# Tuning a nanobody against a DUF3303 protein

The target is a DUF3303 domain-containing protein from Rhodospirillaceae.

Target sequence: MKNFICVHEFKSESLQEKYFEAIRYFEDRSVSSIKDGKAHFLMNFNNGTESMKMFCWWEAVDADAIIEKLGEMNVFFETECIEMNNVFDTRTDQS

Starting nanobody, numbered sequentially along the chain: QVQLQESGGGLVQAGDSLRLSCAASGRTSDILIVGWFRQAPGKEREFVAGILVALGLTHYADFVKGRFTISRDNVKNTVYLQMNSLKPEDTAVYYCAALTVGSSSLPLENFDYWGQGTQVTVSS

Folding the sequences together gives this model.
Amino acid sequence: MKNFICVHEFKSESLQEKYFEAIRYFEDRSVSSIKDGKAHFLMNFNNGTESMKMFCWWEAVDADAIIEKLGEMNVFFETECIEMNNVFDTRTDQS
Amino acid sequence: QVQLQESGGGLVQAGDSLRLSCAASGRTSDILIVGWFRQAPGKEREFVAGILVALGLTHYADFVKGRFTISRDNVKNTVYLQMNSLKPEDTAVYYCAALTVGSSSLPLENFDYWGQGTQVTVSS
Repeated sequence: MKNFICVHEFKSESLQEKYFEAIRYFEDRSVSSIKDGKAHFLMNFNNGTESMKMFCWWEAVDADAIIEKLGEMNVFFETECIEMNNVFDTRTDQS
Repeated sequence: QVQLQESGGGLVQAGDSLRLSCAASGRTSDILIVGWFRQAPGKEREFVAGILVALGLTHYADFVKGRFTISRDNVKNTVYLQMNSLKPEDTAVYYCAALTVGSSSLPLENFDYWGQGTQVTVSS
């Protein structure tokens, strides 16, 4: 499994609004239970409707697996996934 | 075009469990949300549970939260409703429904595609 940072750009303000409306109704916690297969969603960073972009961290075999896993979410936004070679995570550093 | 087929209904005793399945075929990549609904004799159809398919996010009606669990397994295009601690008042026809992205209707009131229904009967 490789790390990817994905940029999602909403295709329109109307689609952005519909996306956040749908997400508001659902519990976020169940996302972490889907750990089987070729792509695992880890984190999303967003500013709600104040930004047309969201950023995600995925573990996946390749970018195509991420796009496939997103499924219908791909209607709301364009997605570019970038494989990351190095990760510095200060939450685990000893200083 | 999406086709939905429910299965797993039947006659059970109060306190029993039952697992319903909703198999989807056709343009299943168009499905955003799968929902379970039920209709008891003489009552209006009511929402039971829903799942946002891509991310596995769930939502439950207040009357079933804690007893029922909606899930999706590794077998693509199948959504389950696990019903535990069944009561006679859970007796109804259970329908699976799908909301596609082409729908303008959010929140969860206007599902585009419906299954034929599966009967669940809970005797005391």

All structures and binding outcomes here are computed, not measured.

## L32Y, L55T, V101S

Binder Leu32 rests on target Phe76, Leu55 on target Met73, and Val101 on target Glu72 and Val75. What happens when each gains a hydroxyl?

Prediction: The swaps are computed to be unfavorable. No reliable pose emerges, but polar groups may suit these largely greasy contacts poorly.

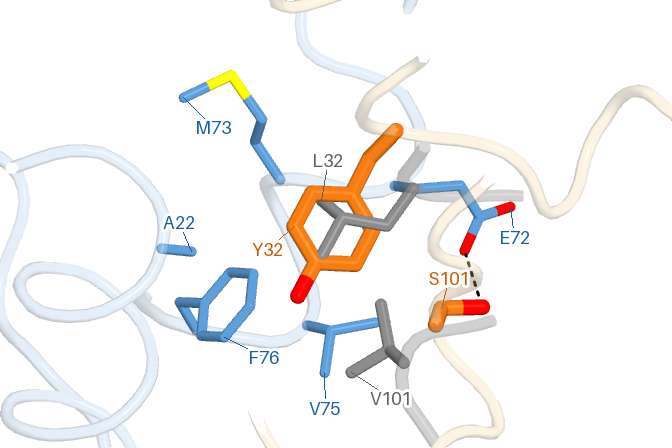
L32Y and V101S (old side chains gray, new orange) near target Glu72, Val75 and Phe76 (blue). Dashes in these pictures mark polar contacts in a single prediction; only those that persist from model to model count as bonds in the text.

## L55E, L57F, T58I

Binder Leu55 touches target Met73, Leu57 meets target Phe26 and Val31, and Thr58 grazes the same loop. Can an acid and two larger hydrophobes replace them?

Prediction: This variant is predicted to diminish binding. Its placement is uncertain, though burying a charge beside target Met73 could be costly.

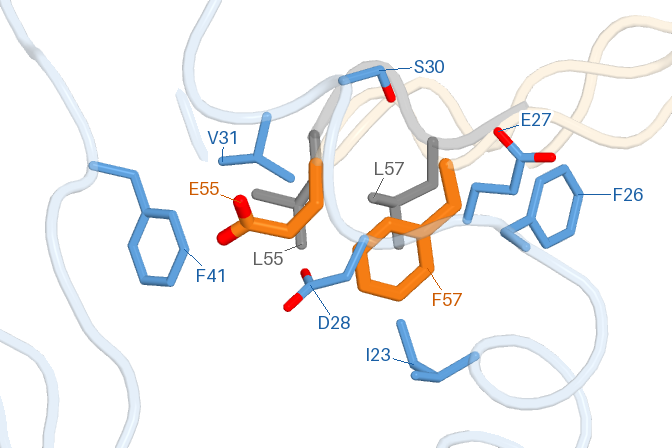
L57F and L55E, overlaid on the baseline pose, near target Ile23, Phe26 and Val31.

## S29T, L32R, V101A

Binder Ser29 brushes target Glu72, while Leu32 and Val101 together cover target Glu72, Val75 and Phe76. How do threonine, arginine and alanine compare?

Prediction: The computed effect is unfavorable, with no dependable pose. Charging one hydrophobic position and trimming another may weaken packing.

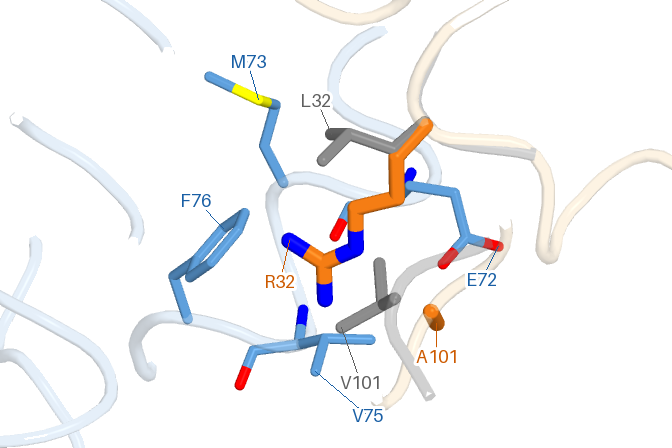
L32R and V101A, overlaid on the baseline pose, near target Glu72, Val75 and Phe76.

## L32V, L106R

Binder Leu32 contacts target Phe76, and Leu106 just reaches target Glu21. What about shortening the first and making the second positive?

Prediction: The pair is predicted to diminish binding. No trustworthy pose shows why, although valine may fall short of target Phe76.

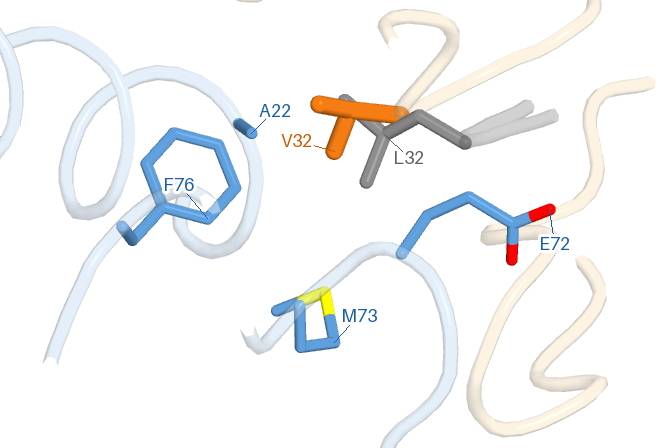
L32V near target Ala22, Met73 and Phe76.

## A54S, L55I, P107S

Binder Ala54 and Leu55 lie against target Met73, and Pro107 against target Tyr25. What do two serines and an isoleucine bring?

Prediction: They are predicted to boost binding and become the baseline. Binder Ser54 packs against target Leu70 and hydrogen-bonds to its backbone, while Ile55 keeps target Met73. Binder Ser107 makes little contact, but neighboring Leu106 gains target Phe76, perhaps because removing proline lets the loop shift.

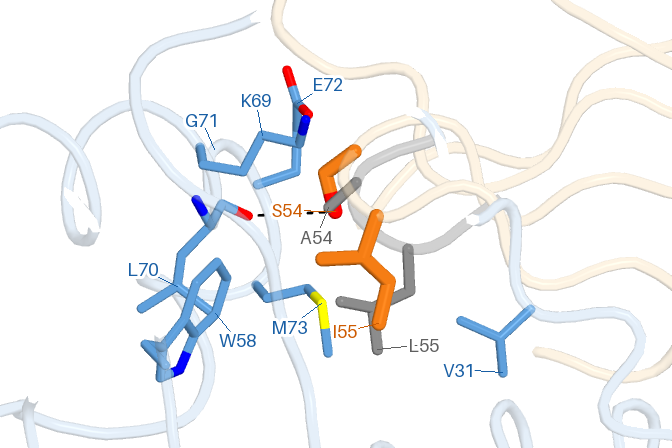
L55I and A54S near target Leu70 and Met73.

## S54A, I55F

Binder Ser54 bonds to target Leu70, and Ile55 touches target Met73. What follows from removing the hydroxyl and adding a ring?

Prediction: Computed binding is about the same, so the baseline stays. Both new residues touch target Leu70 and Met73, and binder Phe55 also reaches target Phe41 and Trp58. Broader packing may offset the lost hydrogen bond.

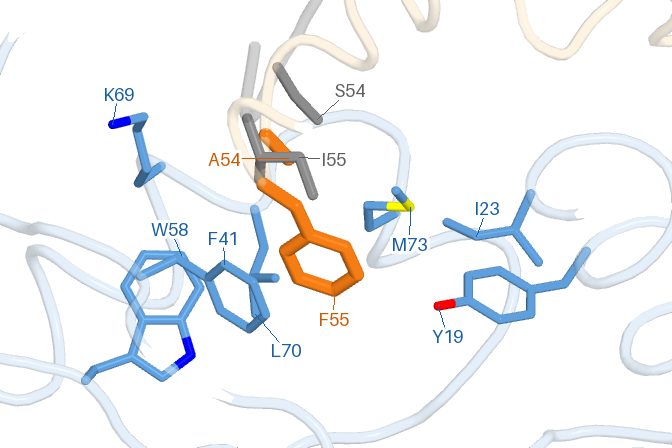
I55F and S54A near target Phe41, Trp58, Leu70 and Met73.

## S54K, L106D

Binder Ser54 sits against target Leu70, and Leu106 against target Lys18, Ala22 and Phe76. How do charges fare here?

Prediction: They are computed to be strongly unfavorable, leaving no credible pose. Lysine may be too long, and aspartate probably sacrifices hydrophobic packing despite the target's nearby lysine.

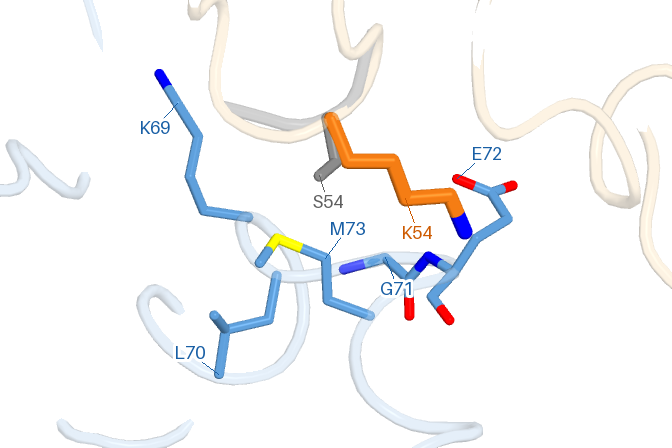
S54K, overlaid on the baseline pose, near target Lys69, Leu70 and Met73.

## I31F, L32I, L108A

Binder Ile31 skims target Glu72, Leu32 meets target Phe76, and Leu108 meets target Tyr25. Does shape matter if all stay nonpolar?

Prediction: The swaps are predicted to diminish binding sharply. The pose is unresolved, but altered branching and a shortened side chain may fit the target's rings poorly.

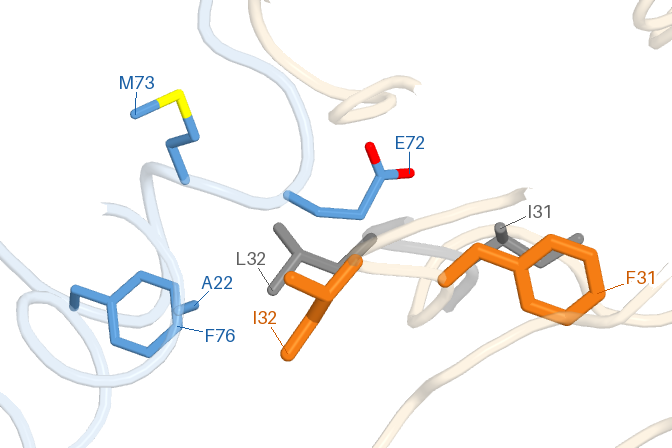
L32I and I31F, overlaid on the baseline pose, near target Glu72 and Phe76.

## L32Y, I33F, S54M

Binder Leu32, Ile33 and Ser54 touch target Phe76, Phe26 and Leu70, respectively. What if all three grow?

Prediction: The computed result is highly unfavorable, without a reliable pose. Crowding is plausible, and methionine cannot reproduce serine's hydroxyl bond.

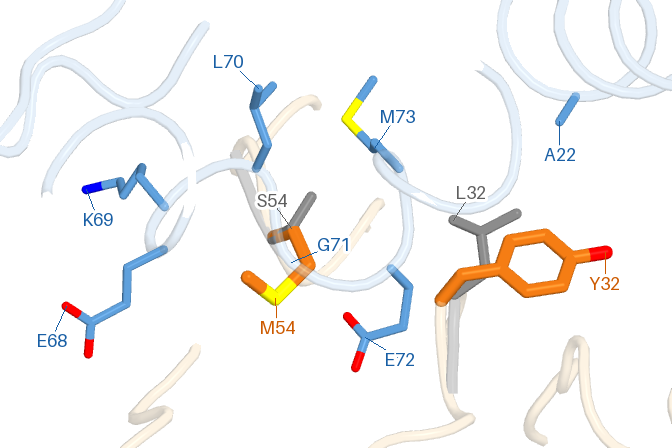
L32Y and S54M, overlaid on the baseline pose, near target Leu70, Glu72 and Met73.

## D30S, S107R

Binder Asp30 lightly contacts target Glu72, as Ser107 does target Glu21 and Tyr25. What comes of removing an acid and adding a base near these glutamates?

Prediction: The effect is computed to be roughly neutral, and the baseline stands. Binder Ser30 remains peripheral, while Arg107 forms a salt bridge with target Glu21. The cost of shedding water may cancel that attraction.

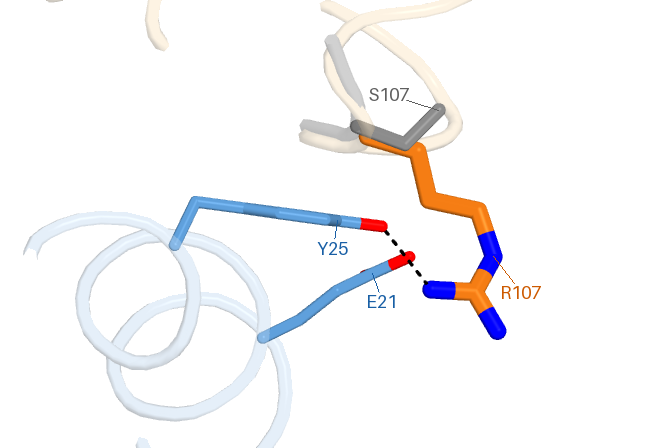
S107R near target Glu21 and Tyr25.

## D30S, L57W, V101P, G102F

Binder Asp30 and Gly102 graze target Glu72 and Lys18, respectively. Binder Leu57 covers target Ile23 and Phe26, and Val101 covers target Glu72 and Val75. How do a serine and three ring-bearing residues perform?

Prediction: The combination is computed to be favorable and is carried forward. Binder Trp57 extends to target Arg29 and Phe41, and Thr58 pairs backbones with target Asp28. Binder Pro101 adds target Phe76 and a backbone hydrogen bond to target Lys18, while Phe102 meets target Val75. Wider packing and a stiffer loop may outweigh the loss of binder Ser54's hydrogen bond.

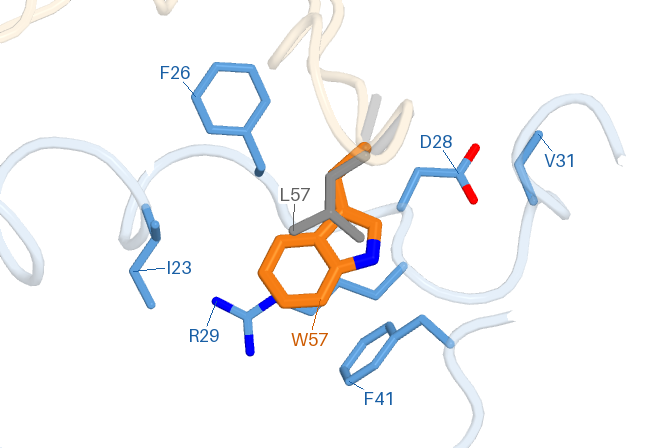
L57W near target Ile23, Phe26, Arg29 and Phe41.

## G50S, P101N, S103K

Binder Gly50 hardly touches target Phe26. Binder Pro101 and Ser103 bond through their backbones to target Lys18, with the proline also covering target Glu72, Val75 and Phe76. What does greater polarity do?

Prediction: It is predicted to diminish binding greatly. Binder Ser50 settles against target Phe26, but Asn101 and Lys103 hold no lasting contact. Lost proline packing and repulsion from target Lys18 are plausible causes.

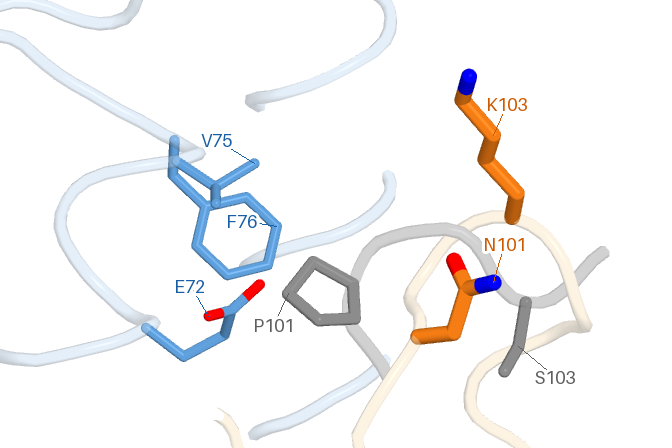
P101N and S103K with target Glu72, Val75 and Phe76.

## I55F, S103A, D112E

Binder Ile55 touches target Met73, Ser103 bonds to target Lys18, and Asp112 has no stable partner. How do phenylalanine, alanine and glutamate compare?

Prediction: Together they are predicted to boost binding, giving a new baseline. Binder Phe55 spans target Trp58, Leu70 and Met73, while binder Ala103 keeps the backbone bond and Glu112 stays unengaged. Binder Ser54 regains its bond, and Ser107's backbone bonds to target Glu21. Having both the ring and serine's bond may help, though no swap is isolated.

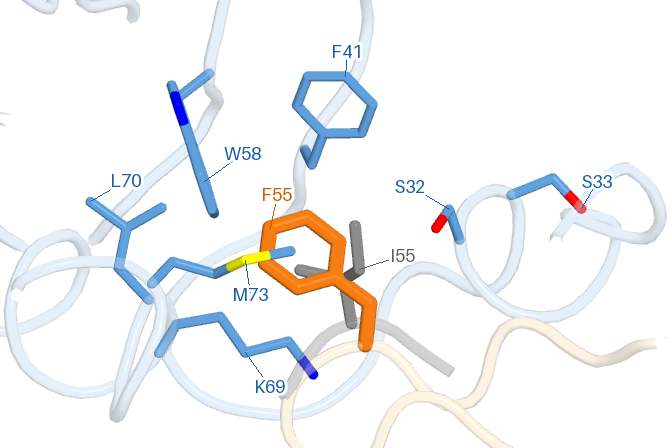
I55F near target Trp58, Leu70 and Met73.

## L32S, I33P, I51T

Binder Leu32 lies on target Glu72 and Phe76. Binder Ile33 presses against target Phe26, which Ile51 only brushes. What if all three shrink?

Prediction: The variant is computed to be very unfavorable. Binder Pro33 keeps target Phe26, and Ser32 hydrogen-bonds to target Glu72 but leaves target Phe76. Bonds to target Leu70 and Lys18 are also lost, and the new polar contacts apparently cannot compensate.

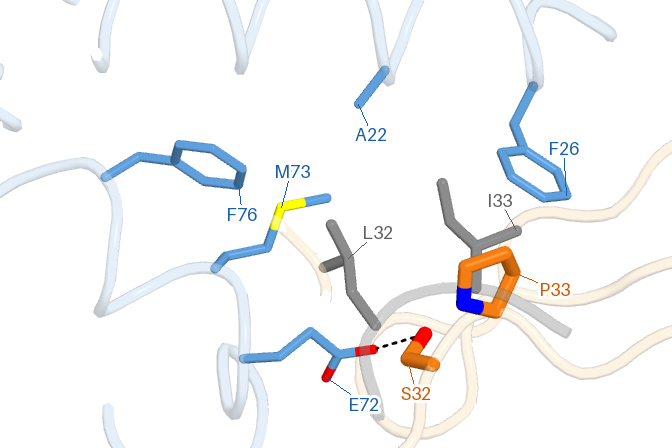
L32S and I33P near target Phe26, Glu72 and Phe76.

## L52S, P101I, F102I

Binder Leu52 contacts target Phe26 and Met73, while binder Pro101 and Phe102 together cover target Glu72, Val75 and Phe76. Can serine and two isoleucines stand in?

Prediction: They are predicted to diminish binding steeply. No convincing pose remains, but lost hydrophobic contact and a looser loop could both contribute.

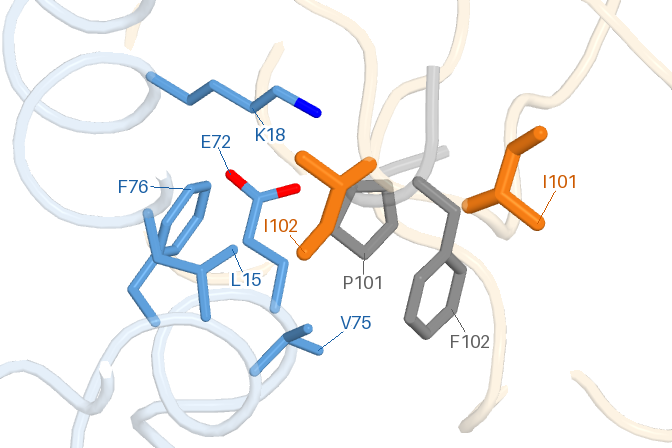
F102I and P101I near target Lys18, Val75 and Phe76.

## W57Q, H59R, S105H

Binder Trp57 spans target Ile23, Phe26, Arg29 and Phe41. Binder His59 hydrogen-bonds to target Tyr25 and Glu27, and Ser105 to target Glu21. What do different polar groups offer?

Prediction: Their computed effect is strongly unfavorable. Binder Gln57 and His105 make only glancing contact, and Arg59 keeps target Tyr25 and Phe26 but loses the bond to target Glu27. Lost packing and hydrogen bonds probably both matter.

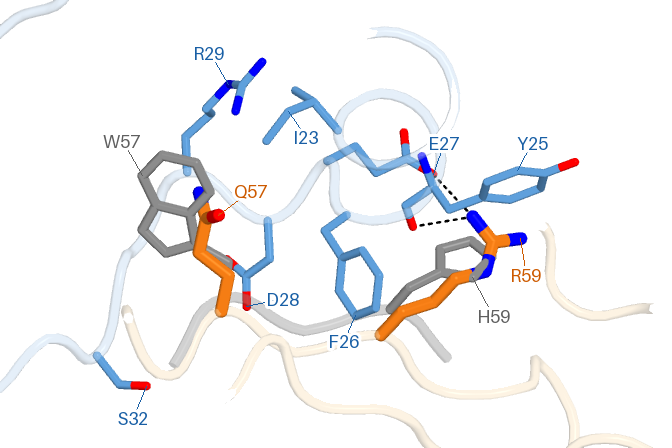
W57Q and H59R near target Ile23, Tyr25, Phe26 and Glu27.

## W57L, F102G, S107A, L108I

Binder Trp57 covers the patch around target Phe26. Binder Phe102, Ser107 and Leu108 contact target Val75, Glu21 and Tyr25, respectively. How do three smaller residues and an isomer fare?

Prediction: They are predicted to diminish binding substantially. Binder Ala107 and Ile108 preserve their contacts, but Leu57 retains only target Phe26, Gly102 leaves target Val75, and Thr58 loses its backbone pairing. The missing aromatic rings are the likeliest explanation.

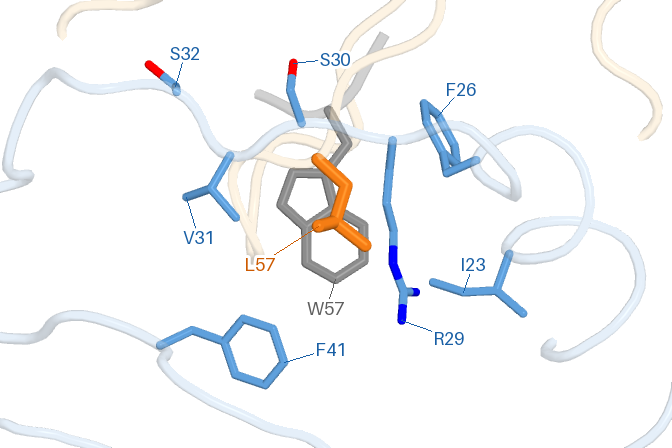
W57L near target Ile23, Phe26, Arg29 and Phe41.

## S54P, F55L

Binder Ser54 bonds to target Leu70's backbone, and Phe55 touches target Trp58, Leu70 and Met73. What happens with proline and leucine?

Prediction: The pair is computed to be favorable and is kept. Binder Pro54 nestles against target Leu70 and Met73, while Leu55 retains target Trp58 and Met73. Proline's packing and rigidity may repay the lost hydrogen bond.

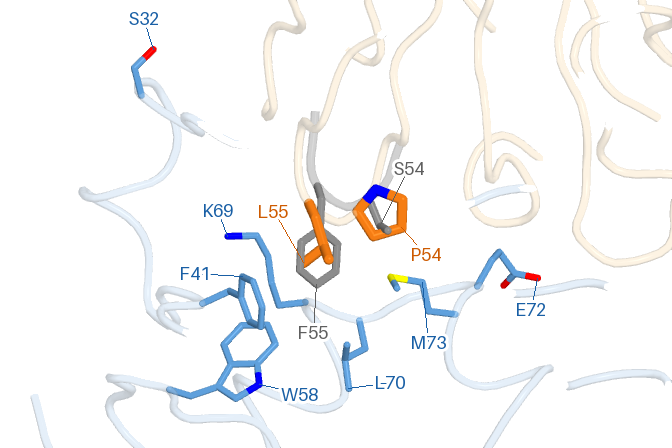
F55L and S54P near target Trp58, Leu70 and Met73.

## What the predictions favor

The best design carries D30S, A54P, L57W, V101P, G102F, S103A, P107S and D112E, and is predicted to bind far better than the starting nanobody.

Final sequence: QVQLQESGGGLVQAGDSLRLSCAASGRTSSILIVGWFRQAPGKEREFVAGILVPLGWTHYADFVKGRFTISRDNVKNTVYLQMNSLKPEDTAVYYCAALTPFASSLSLENFEYWGQGTQVTVSS

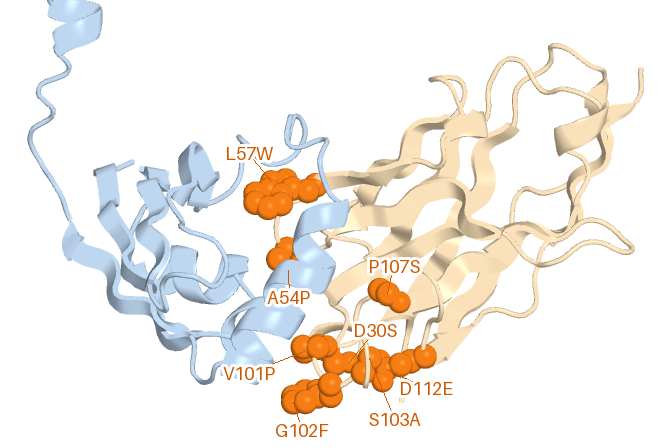
The final complex, with the target pale blue, the binder pale orange and side chains changed from the start as orange spheres.

The predictions favor broad hydrophobic coverage. Binder Leu32, Pro101, Phe102 and Leu106 cover the region around target Val75 and Phe76, while binder Ile33, Leu52, Trp57 and Leu108 surround target Phe26. Near target Leu70 and Met73, they favor a compact residue at binder position 54 and a hydrophobe at 55.

Hydrogen bonds complete the modelled interface: binder His59 to target Tyr25 and Glu27, binder Ser105 to target Glu21, and backbone bonds from binder positions including 58, 101, 103 and 107.

The predictions discourage replacing binder Leu32, placing long side chains at 54, making 55, 101 or 106 polar, and removing the rings at 57 and 102. Each caution rests on combined swaps, so the blame for any single position remains an inference.